The target is a cupin type-2 domain-containing protein from Bacteroidota. The site addressed by this antibody Fv is built from β-strands, with a short helical piece and several loops around them.

Target sequence: MEPNSLTVLDLGDLTQAVTTYTNLSLAAVNDHVVKVSVMTEPYHWHYHPNSDETFIMIEGVLLIDLETETIELQPGQLVTIPKNRIHRTRPKGERSVNLTVEHSDIETVSVDGAGL

Starting Fv: VH: EVQLLESGGGLVQPGGSLRLSCAASGFIFIIYAMSWVRQAPGKGLEWVSSIKGILETTYYADSVKGRFTISRDNSKNTLYLQMNSLRAEDTAVYYCARALETGGHGRYDLDVWGQGTTVTVSS VL: QAVLTQPASLSASPGASASLTCTLRSGISVSGYHIYWYQQKPGSPPQYLLRYFSDSDKQQGSGVPSRFSGSKDASANAGILLISGLQSEDEADYYCMIGSPTSTVFGGGTKLTVL

This is the structural model for those sequences.
């Protein structure tokens, strides 16, 4: 059985009724996965020891805090955060929608602040 | 109102098969992962299987791998558990529960549970 | 060794507090997990109470009284469910859980008796 094979997904339909902080796995591409994230609150500081993570902005503005700077990601922009890079994400306003592309077995290590 | 209603339980002999269903209503089914959790008489909770909403990737406890198959029909808002090669230790109340993978990695909020359906495996 | 260990029973008086523990096995650290808590009364399905990761990342279940709260004891490698102002209706089985879509584990449960 190949669920979602050749199925067209509409991100608006999937996310417009979502009112809480949510990650949805959308599609597998070999050993990677495409997810959509609806952010309504900050996510805590963390890093991924085994995967880079590409963020692709769809709606609103995403702030990606690094130890020394903050990246502001506007709709139509993308950025890749390398493995082992400590970061956190937050919507600039009340809500943002972005895609991520990452390894299907991505691990997350939470950190208690990044020395900021 | 969010509701989950299990059905399909019953009495079955060892080696037999049953198919459980869980009818969902009151929420957008496709964006939730779904789980089956069982409870043997007088015992604690044991996770059985999970399935993601859109991608429908499936996961199983070691005790049921190769015997049980979880599936879902997103057009009918229904979760299924096909149970084959049943054993006495599979006797339990089977609950379905929903989970939204929320913002934090490792969050898996099984926040709404059904009333359960009873499976009895005996001669 | 079980992944999550809970004492089988605990008794406390009405109006007192009960502290229920959920200890992770050696090799995994409580600091990296959301600890989920469920209440189950006889003949009923489990009900979601709360989860706790940190003071800034926690959630109370819908309609769950604020006298239920979560925390962690890092030195014991344990999640904690605190129930203050105990009432007779708090007598129930309590389960902790950690998990992800790929692997979900429950503790063995604690029977709380309110005497």
């Amino acid at each position: 059985m190949e669920p979602n094979s050749l199925t067209v997904l509409d991100l608006g339909d999937l996310t417009q009724a979502v009112t809480t902080y949510t990650n949805l796995s959308l599609a597998a591409v070999n050993d990677h996965v495409v997810k959509v994230s609806v952010m309504t609150e900050p996510y805590h500081w963390h890093y991924h020891p085994n995967s880079d993570e590409t963020f692709i902005m769809i709606e609103g503005v995403l702030l990606i805090d690094l130890e020394t700077e903050t990246i502001e990601l506007q709709p139509g922009q993308l950025v890749t955060i390398p493995k082992n890079r400590i970061h956190r994400t937050r919507p600039k306003g009340e809500r943002s929608v972005n895609l991520t592309v990452e390894h299907s077995d991505i691990e997350t290590v939470s950190v208690d602040g990044a020395g900021l | 109102e969010v509701q989950l209603l299990e059905s399909g339980g019953g009495l079955v002999q060892p080696g037999g098969s049953l198919r459980l269903s869980c009818a969902a209503s009151g929420f957008i089914f496709i964006i939730y992962a779904m789980s089956w959790v069982r409870q043997a008489p007088g015992k604690g909770l044991e996770w059985v299987s999970s399935i993601k909403g859109i991608l429908e990737t499936t996961y199983y406890a070691d005790s049921v791998k190769g015997r049980f198959t979880i599936s879902r029909d997103n057009s009918k808002n229904t979760l299924y558990l096909q149970m084959n090669s049943l054993r006495a230790e599979d006797t339990a109340v089977y609950y379905c529960a929903r989970a939204l993978e929320t913002g934090g990695h490792g969050r898996y909020d099984l926040d709404v549970w059904g009333q359960g359906t009873t499976v009895t495996v005996s001669s | 060794q079980a992944v999550l260990t809970q004492p089988a029973s605990l008794s406390a008086s009405p109006g007192a507090s009960a502290s229920l523990t959920c200890t992770l096995r050696s090799g995994i650290s409580v600091s990296g997990y959301h600890i989920y808590w469920y209440q189950q009364k006889p003949g009923s399905p489990p009900q979601y109470l709360l989860r706790y990761f940190s003071d800034s990342d926690k959630q109370q279940g819908s309609g769950v009284p604020s006298r239920f709260s979560g925390s962690k004891d890092a030195s014991a490698n344990a999640g904690i469910l605190l129930i203050s102002g105990l009432q007779s209706e708090d007598e129930a089985d309590y389960y902790c859980m950690i998990g992800s879509p790929t692997s979900t584990v429950f503790g063995g449960g604690t029977k709380l008796t309110v005497l």

Numbering runs sequentially along each chain. Antibody residues carry the prefix VH or VL, and unprefixed residues belong to the target. At the start, the three VH CDRs meet the strand residues T22 to A27, with CDR-H2 also reaching L9 and L14, and CDR-H3 reaching E41 and Y43. All structures here are computer models, and effects on binding are predicted from them, not measured. Each trial modifies the parent, the best design so far.

## Trial 1: VH L55T and G103V

VH L55 rests against S25 and A27, while VH G103 grazes Y21 and N23. Substituting both is computed to be strongly unfavorable, and no reliable binding pose emerges. Lost leucine packing or crowding by valine could each be responsible.

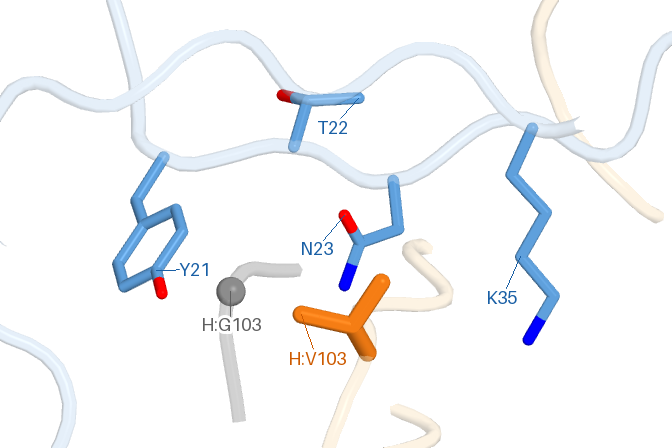
VH G103V overlaid on the parent's pose near Y21, T22, N23 and K35, with the old residue gray, the new one orange and the target blue. Dashes in these pictures mark polar contacts in a single prediction; the text follows the consensus of the predictions, so the two can differ.

## Trial 2: VH G103A

The same glycine, lightly touching Y21 and N23, now gains just a methyl group. The variant scores level with the parent and is not kept. Alanine packs against N23, and VH L55 adds contact with L26, so a small side chain seems to fit without clear benefit.

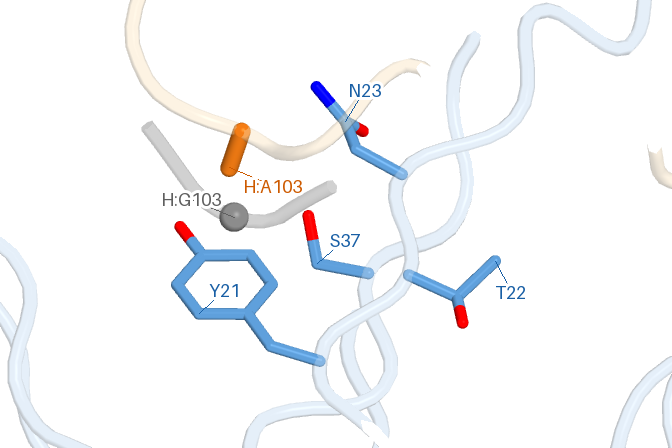
VH G103A with Y21, T22, N23 and S37.

## Trial 3: VH K52H and I54N

VH K52 hydrogen-bonds to S25. VH I54 lies among L9, L14, L24 and L26, with its backbone bonded to N4. The pair is predicted to destabilize the complex greatly, leaving the pose uncertain. Histidine may fall short of S25, and polar asparagine probably suits the leucines poorly.

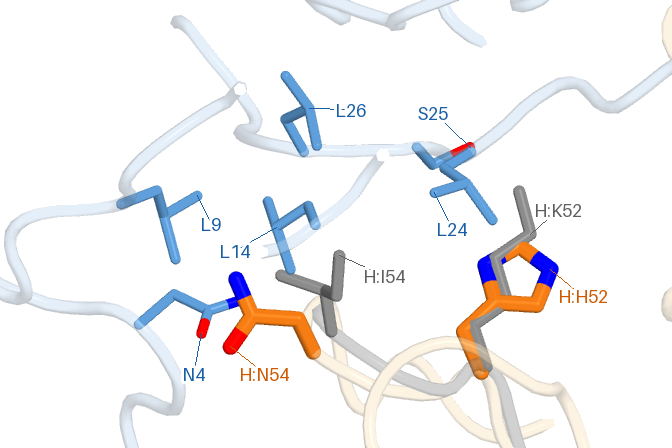
VH K52H and I54N overlaid on the parent's pose near L9, L14, L24, S25 and L26.

## Trial 4: VH I31V, K52T and H105W

VH I31 contacts L24, VH K52 bonds to S25, and VH H105 lies against Y43 and T108, with a backbone hydrogen bond to Y43. This variant scores far below the parent and cannot be placed confidently. Tryptophan may be too bulky, though the two shortened side chains could also contribute.

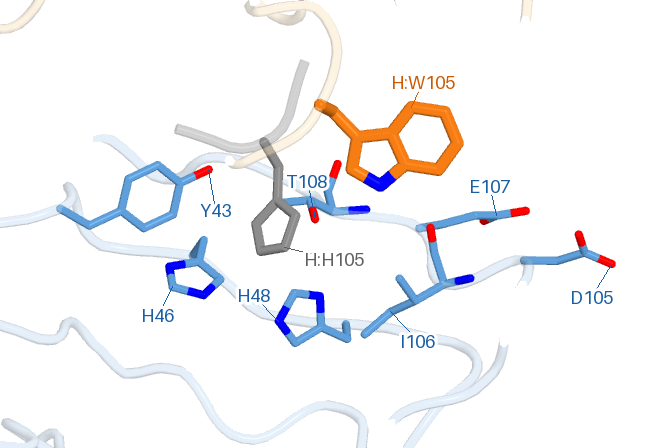
VH H105W overlaid on the parent's pose near Y43, H46, I106 and T108.

## Trial 5: VH I54N

Only the isoleucine among the four target leucines changes here. The substitution is computed to be highly unfavorable, with no dependable pose. It would suffice to explain trial 3, probably because an amide gives up water on burial and leucine side chains offer no hydrogen bonds in return.

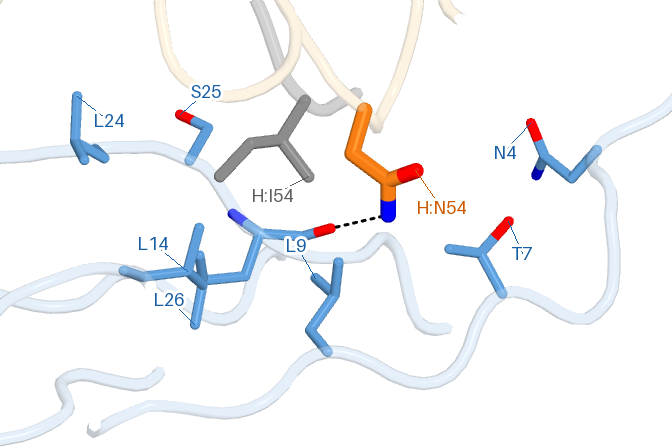
VH I54N with L9, L14, L24 and L26.

## Trial 6: VH G104E

VH G104 makes only glancing contact with Y43. Glutamate here is predicted to stabilize the complex, and the variant becomes the parent. The new carboxylate forms a salt bridge with K35, which apparently outweighs repulsion from nearby target E102.

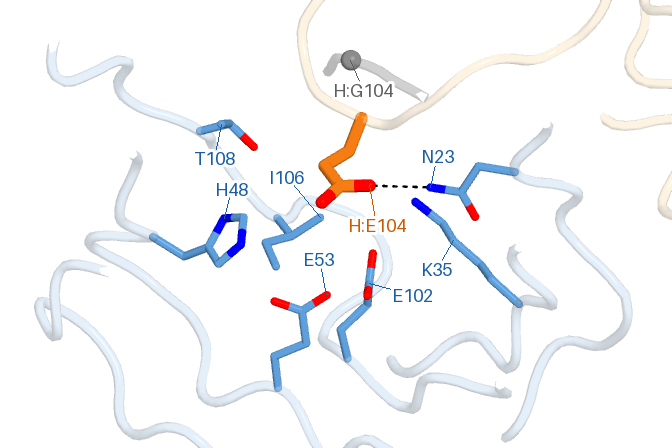
VH G104E near K35 and target E102, with the previous binder overlaid on the new pose.

## Trial 7: VH G106K

VH G106 has no persistent contact with the target. With lysine, the design scores far below the parent and loses a reliable pose. Contacts do not explain this; the loop may need glycine's small size or backbone freedom.

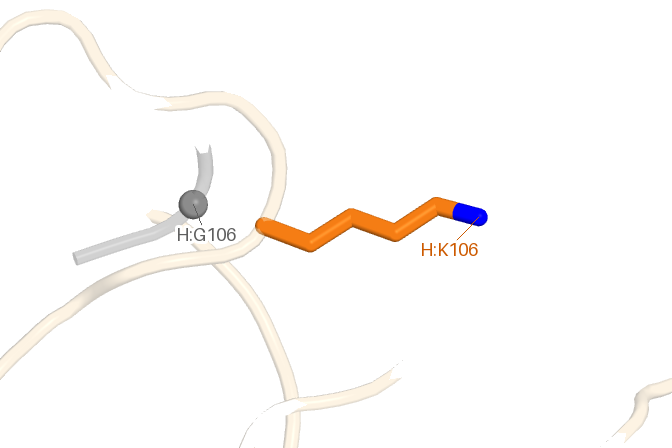
VH G106K, with no target residue close enough to draw.

## Trial 8: VH I28N, VH I54V and VL F53Y

VH I28 brushes A17, VH I54 sits in the leucine cluster, and VL F53 lies against H44 and S110. The combination is computed to be favorable, and all three substitutions carry forward.

VH V54 still touches all four leucines, and VH I30 gains contact with L14. VH N28 has no steady partner, while VL Y53 only skims S110. Valine preserves the hydrophobic character that asparagine removed, but the gain cannot be assigned to one substitution.

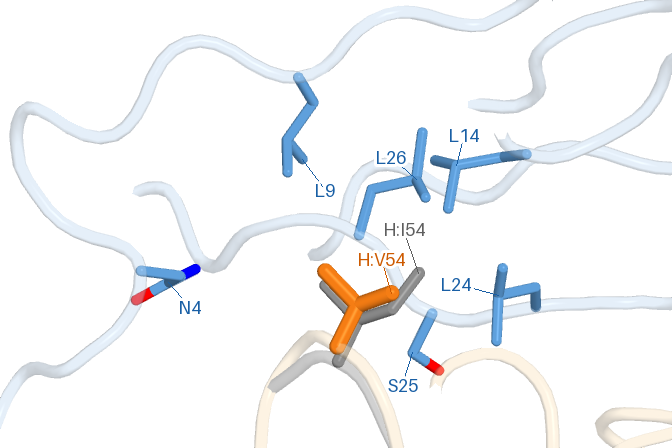
VH I54V with L9, L14, L24 and L26.

## Trial 9: VH I30P, VH I31L and VL Y53D

VH I30 and I31 cover L14 and L24 respectively, and VL Y53 lightly touches S110. Together the substitutions are predicted to destabilize the complex severely, and no trustworthy pose remains. Proline may distort CDR-H1, although leucine's different shape or aspartate's charge could matter too.

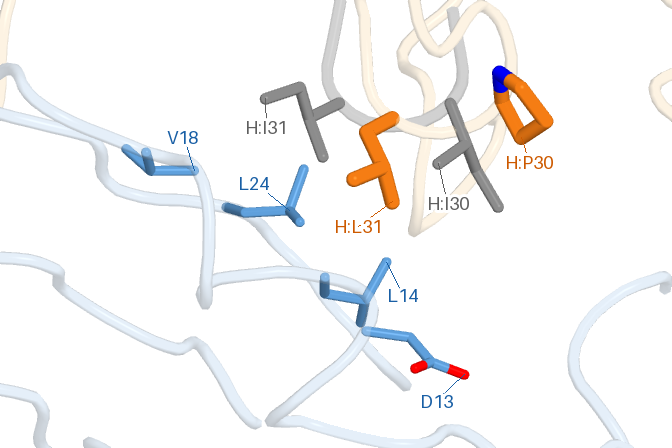
VH I30P and I31L overlaid on the parent's pose near D13, L14, V18 and L24.

## Trial 10: VH T102L

VH T102 leans on Y21. The leucine variant scores below the parent. It retains that contact, and VH E101 even gains a hydrogen bond to S25, so the contacts leave the decline unexplained.

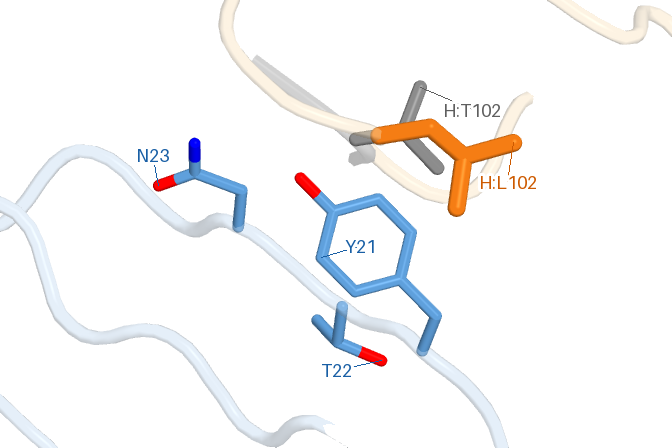
VH T102L with Y21, T22 and N23.

## Trial 11: VH I31V, K52T and T102Q

The original residues contact L24, S25 and Y21, in that order. Replacing them is computed to be unfavorable. Valine still meets L24, glutamine packs against Y21 and bonds to its backbone, and VL Y53 gains a hydrogen bond to S110. VH T52, however, loses the bond to S25, a plausible cost that this trial does not isolate.

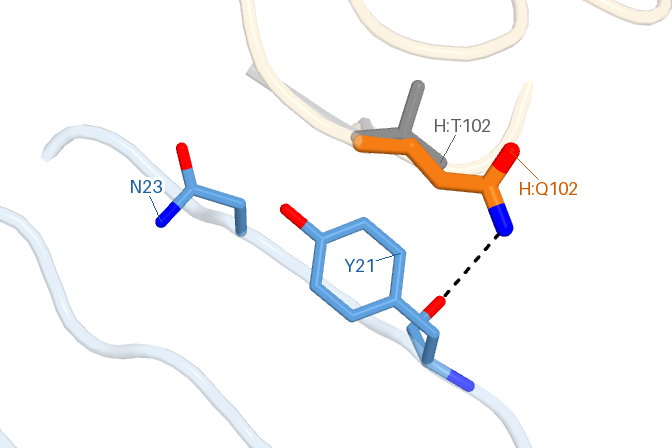
VH T102Q with Y21 and N23.

## Trial 12: VH I31V and E56R

VH I31 touches L24, and VH E56 rests on P3. The predicted effect is about neutral, so the parent stays. Valine contacts both L14 and L24, arginine hydrogen-bonds to N4, and VH V54 and E101 gain hydrogen bonds as well. Extra contacts need not improve predicted binding.

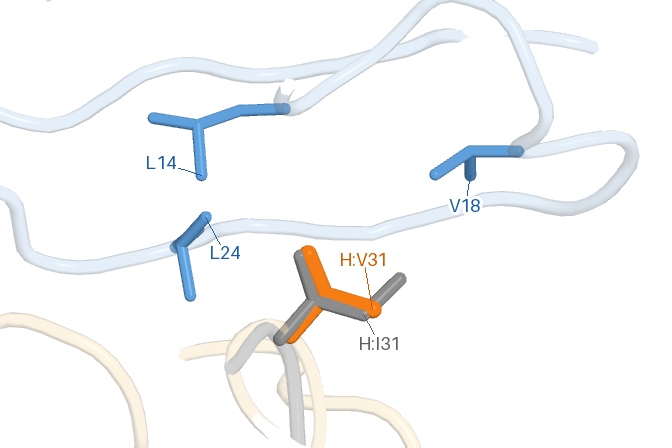
VH I31V with L14, V18 and L24.

## Trial 13: VH L100I

VH L100 packs against T22. Its isomer scores far below the parent. Isoleucine only grazes T20, Y21 and T22, while VH L55 loses contact with L26 and VH E101 with L24. Moving the branch next to the backbone seems to disturb the fit along the strand.

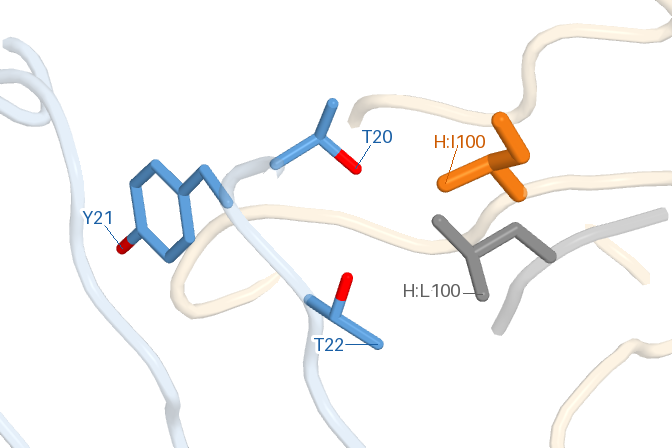
VH L100I with T20, Y21 and T22.

## Trial 14: VH K52N and L100N

These substitutions replace the lysine bonded to S25 and the leucine resting on T22. The result is computed to be very unfavorable. Neither asparagine holds a steady target contact, and VH E101 again leaves L24. Both side chains are probably ill suited to span these gaps, and new backbone bonds elsewhere do not compensate.

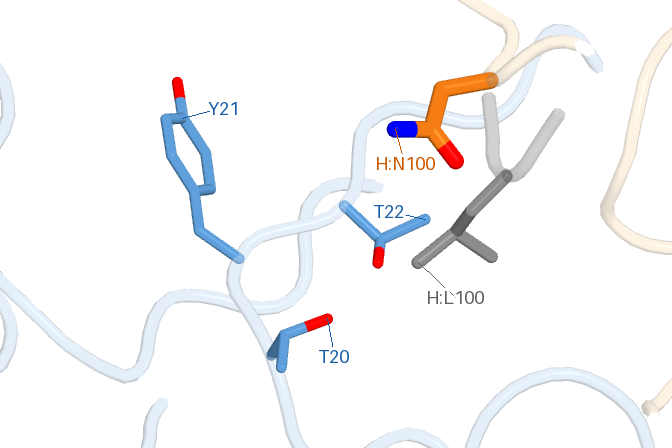
VH L100N with T20, Y21 and T22.

## Trial 15: VH L55V and E101R

VH L55 spans S25 to A27, while VH E101 touches L24 and pairs backbone to backbone with N23. The changes are predicted to destabilize the complex sharply, and the pose is unresolved. Valine's shorter reach or the charge reversal could weaken the modelled hold on the strand.

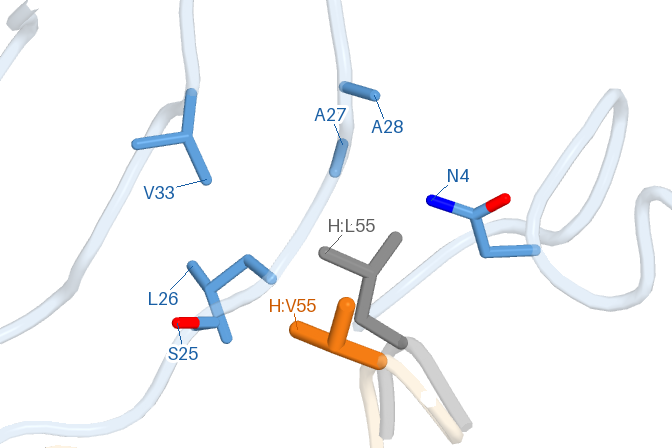
VH L55V overlaid on the parent's pose near S25, L26 and A27.

## Trial 16: VH E56R and H105G

VH E56 contacts P3, and VH H105 now lies against Y21 and Y43. This variant scores above the parent and replaces it.

Arginine bonds to N4, and the CDR-H3 backbone makes new hydrogen bonds: VH G105 to Y43 and H44, VH G106 to Y43, and VH E104 to T108. Meanwhile VH E101 loses its L24 contact, and VH K52 approaches the similarly charged K35. Removing the histidine ring may let the loop settle closer. The neutral result with arginine in trial 12 fits that reading, but neither substitution is tested alone.

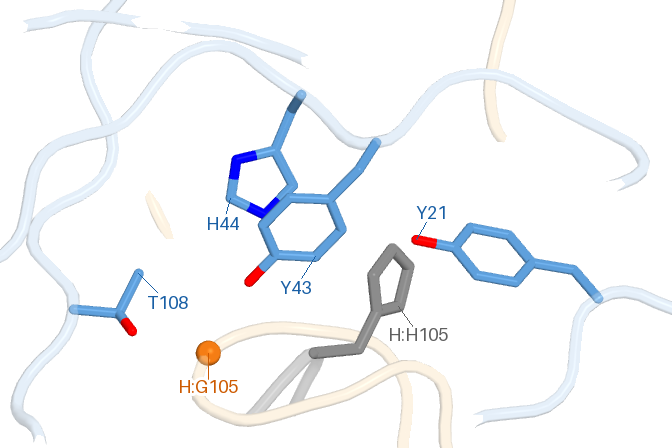
VH H105G with Y21, Y43, H44 and T108.

## Trial 17: VH A33P and VL D57A

VH A33 has no lasting target contact, and VL D57 sits near another negative charge, E41. The pair is computed to be strongly unfavorable. Alanine removes the repulsion, but the pose shifts: VH I30 leaves L14, and VH E104 trades its contacts with Y43 and I106 for H46. Proline may reshape CDR-H1, though the two effects cannot be separated.

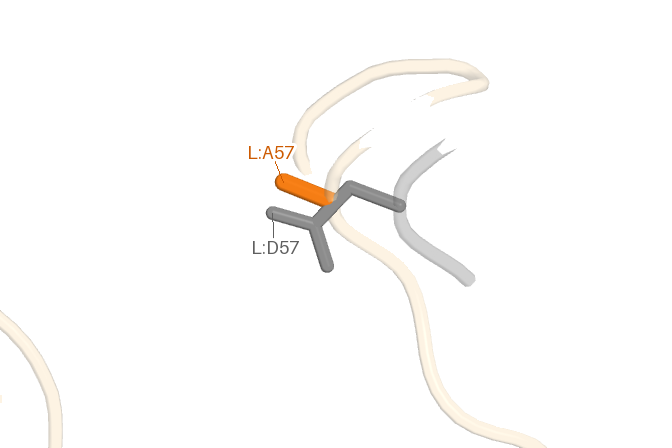
VL D57A, with no target residue near enough to show.

## The resulting design

The best design comes from trial 16 and scores far above the start, with a confidently modelled interface. It carries VH I28N, I54V, E56R, G104E and H105G, plus VL F53Y.

Final Fv: VH: EVQLLESGGGLVQPGGSLRLSCAASGFNFIIYAMSWVRQAPGKGLEWVSSIKGVLRTTYYADSVKGRFTISRDNSKNTLYLQMNSLRAEDTAVYYCARALETGEGGRYDLDVWGQGTTVTVSS VL: QAVLTQPASLSASPGASASLTCTLRSGISVSGYHIYWYQQKPGSPPQYLLRYYSDSDKQQGSGVPSRFSGSKDASANAGILLISGLQSEDEADYYCMIGSPTSTVFGGGTKLTVL

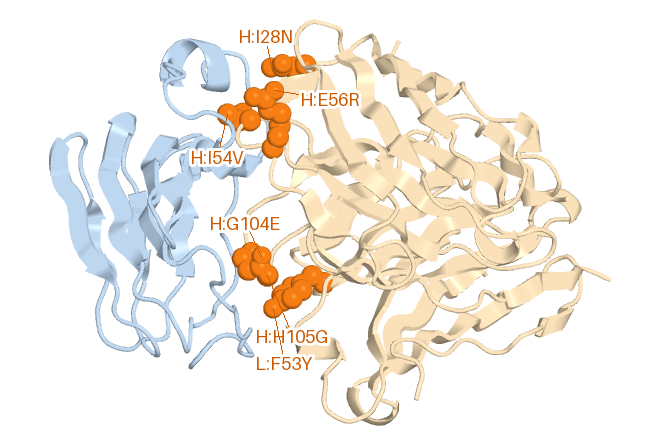
The final complex, with the target pale blue, the binder pale orange and side chains that differ from the start as orange spheres.

## What the target wants

The predictions favor hydrophobic cover for the target's leucine cluster: valine or isoleucine at VH 54, supported by VH I30 and I31. Along the strand, they favor leucine at VH 100 and threonine over leucine at VH 102. VH K52, L55 and E101 supply hydrogen bonds to S25 and N23, the latter two through their backbones. They appear worth keeping, although they are only ever changed alongside other residues.

In CDR-H3, the predictions favor glutamate at VH 104 followed by two glycines, whose backbones can approach Y43 and H44. The glutamate first pairs with K35, but in the final model it packs against I106 and bonds through its backbone to Y43 and T108. Arginines at VH 56 and 107 provide partners for N4 and E41.

The clearest things to avoid are asparagine at VH 54, isoleucine at VH 100 and lysine at VH 106. Combined substitutions also cast doubt on proline in CDR-H1 and on larger side chains at VH 103 and 105.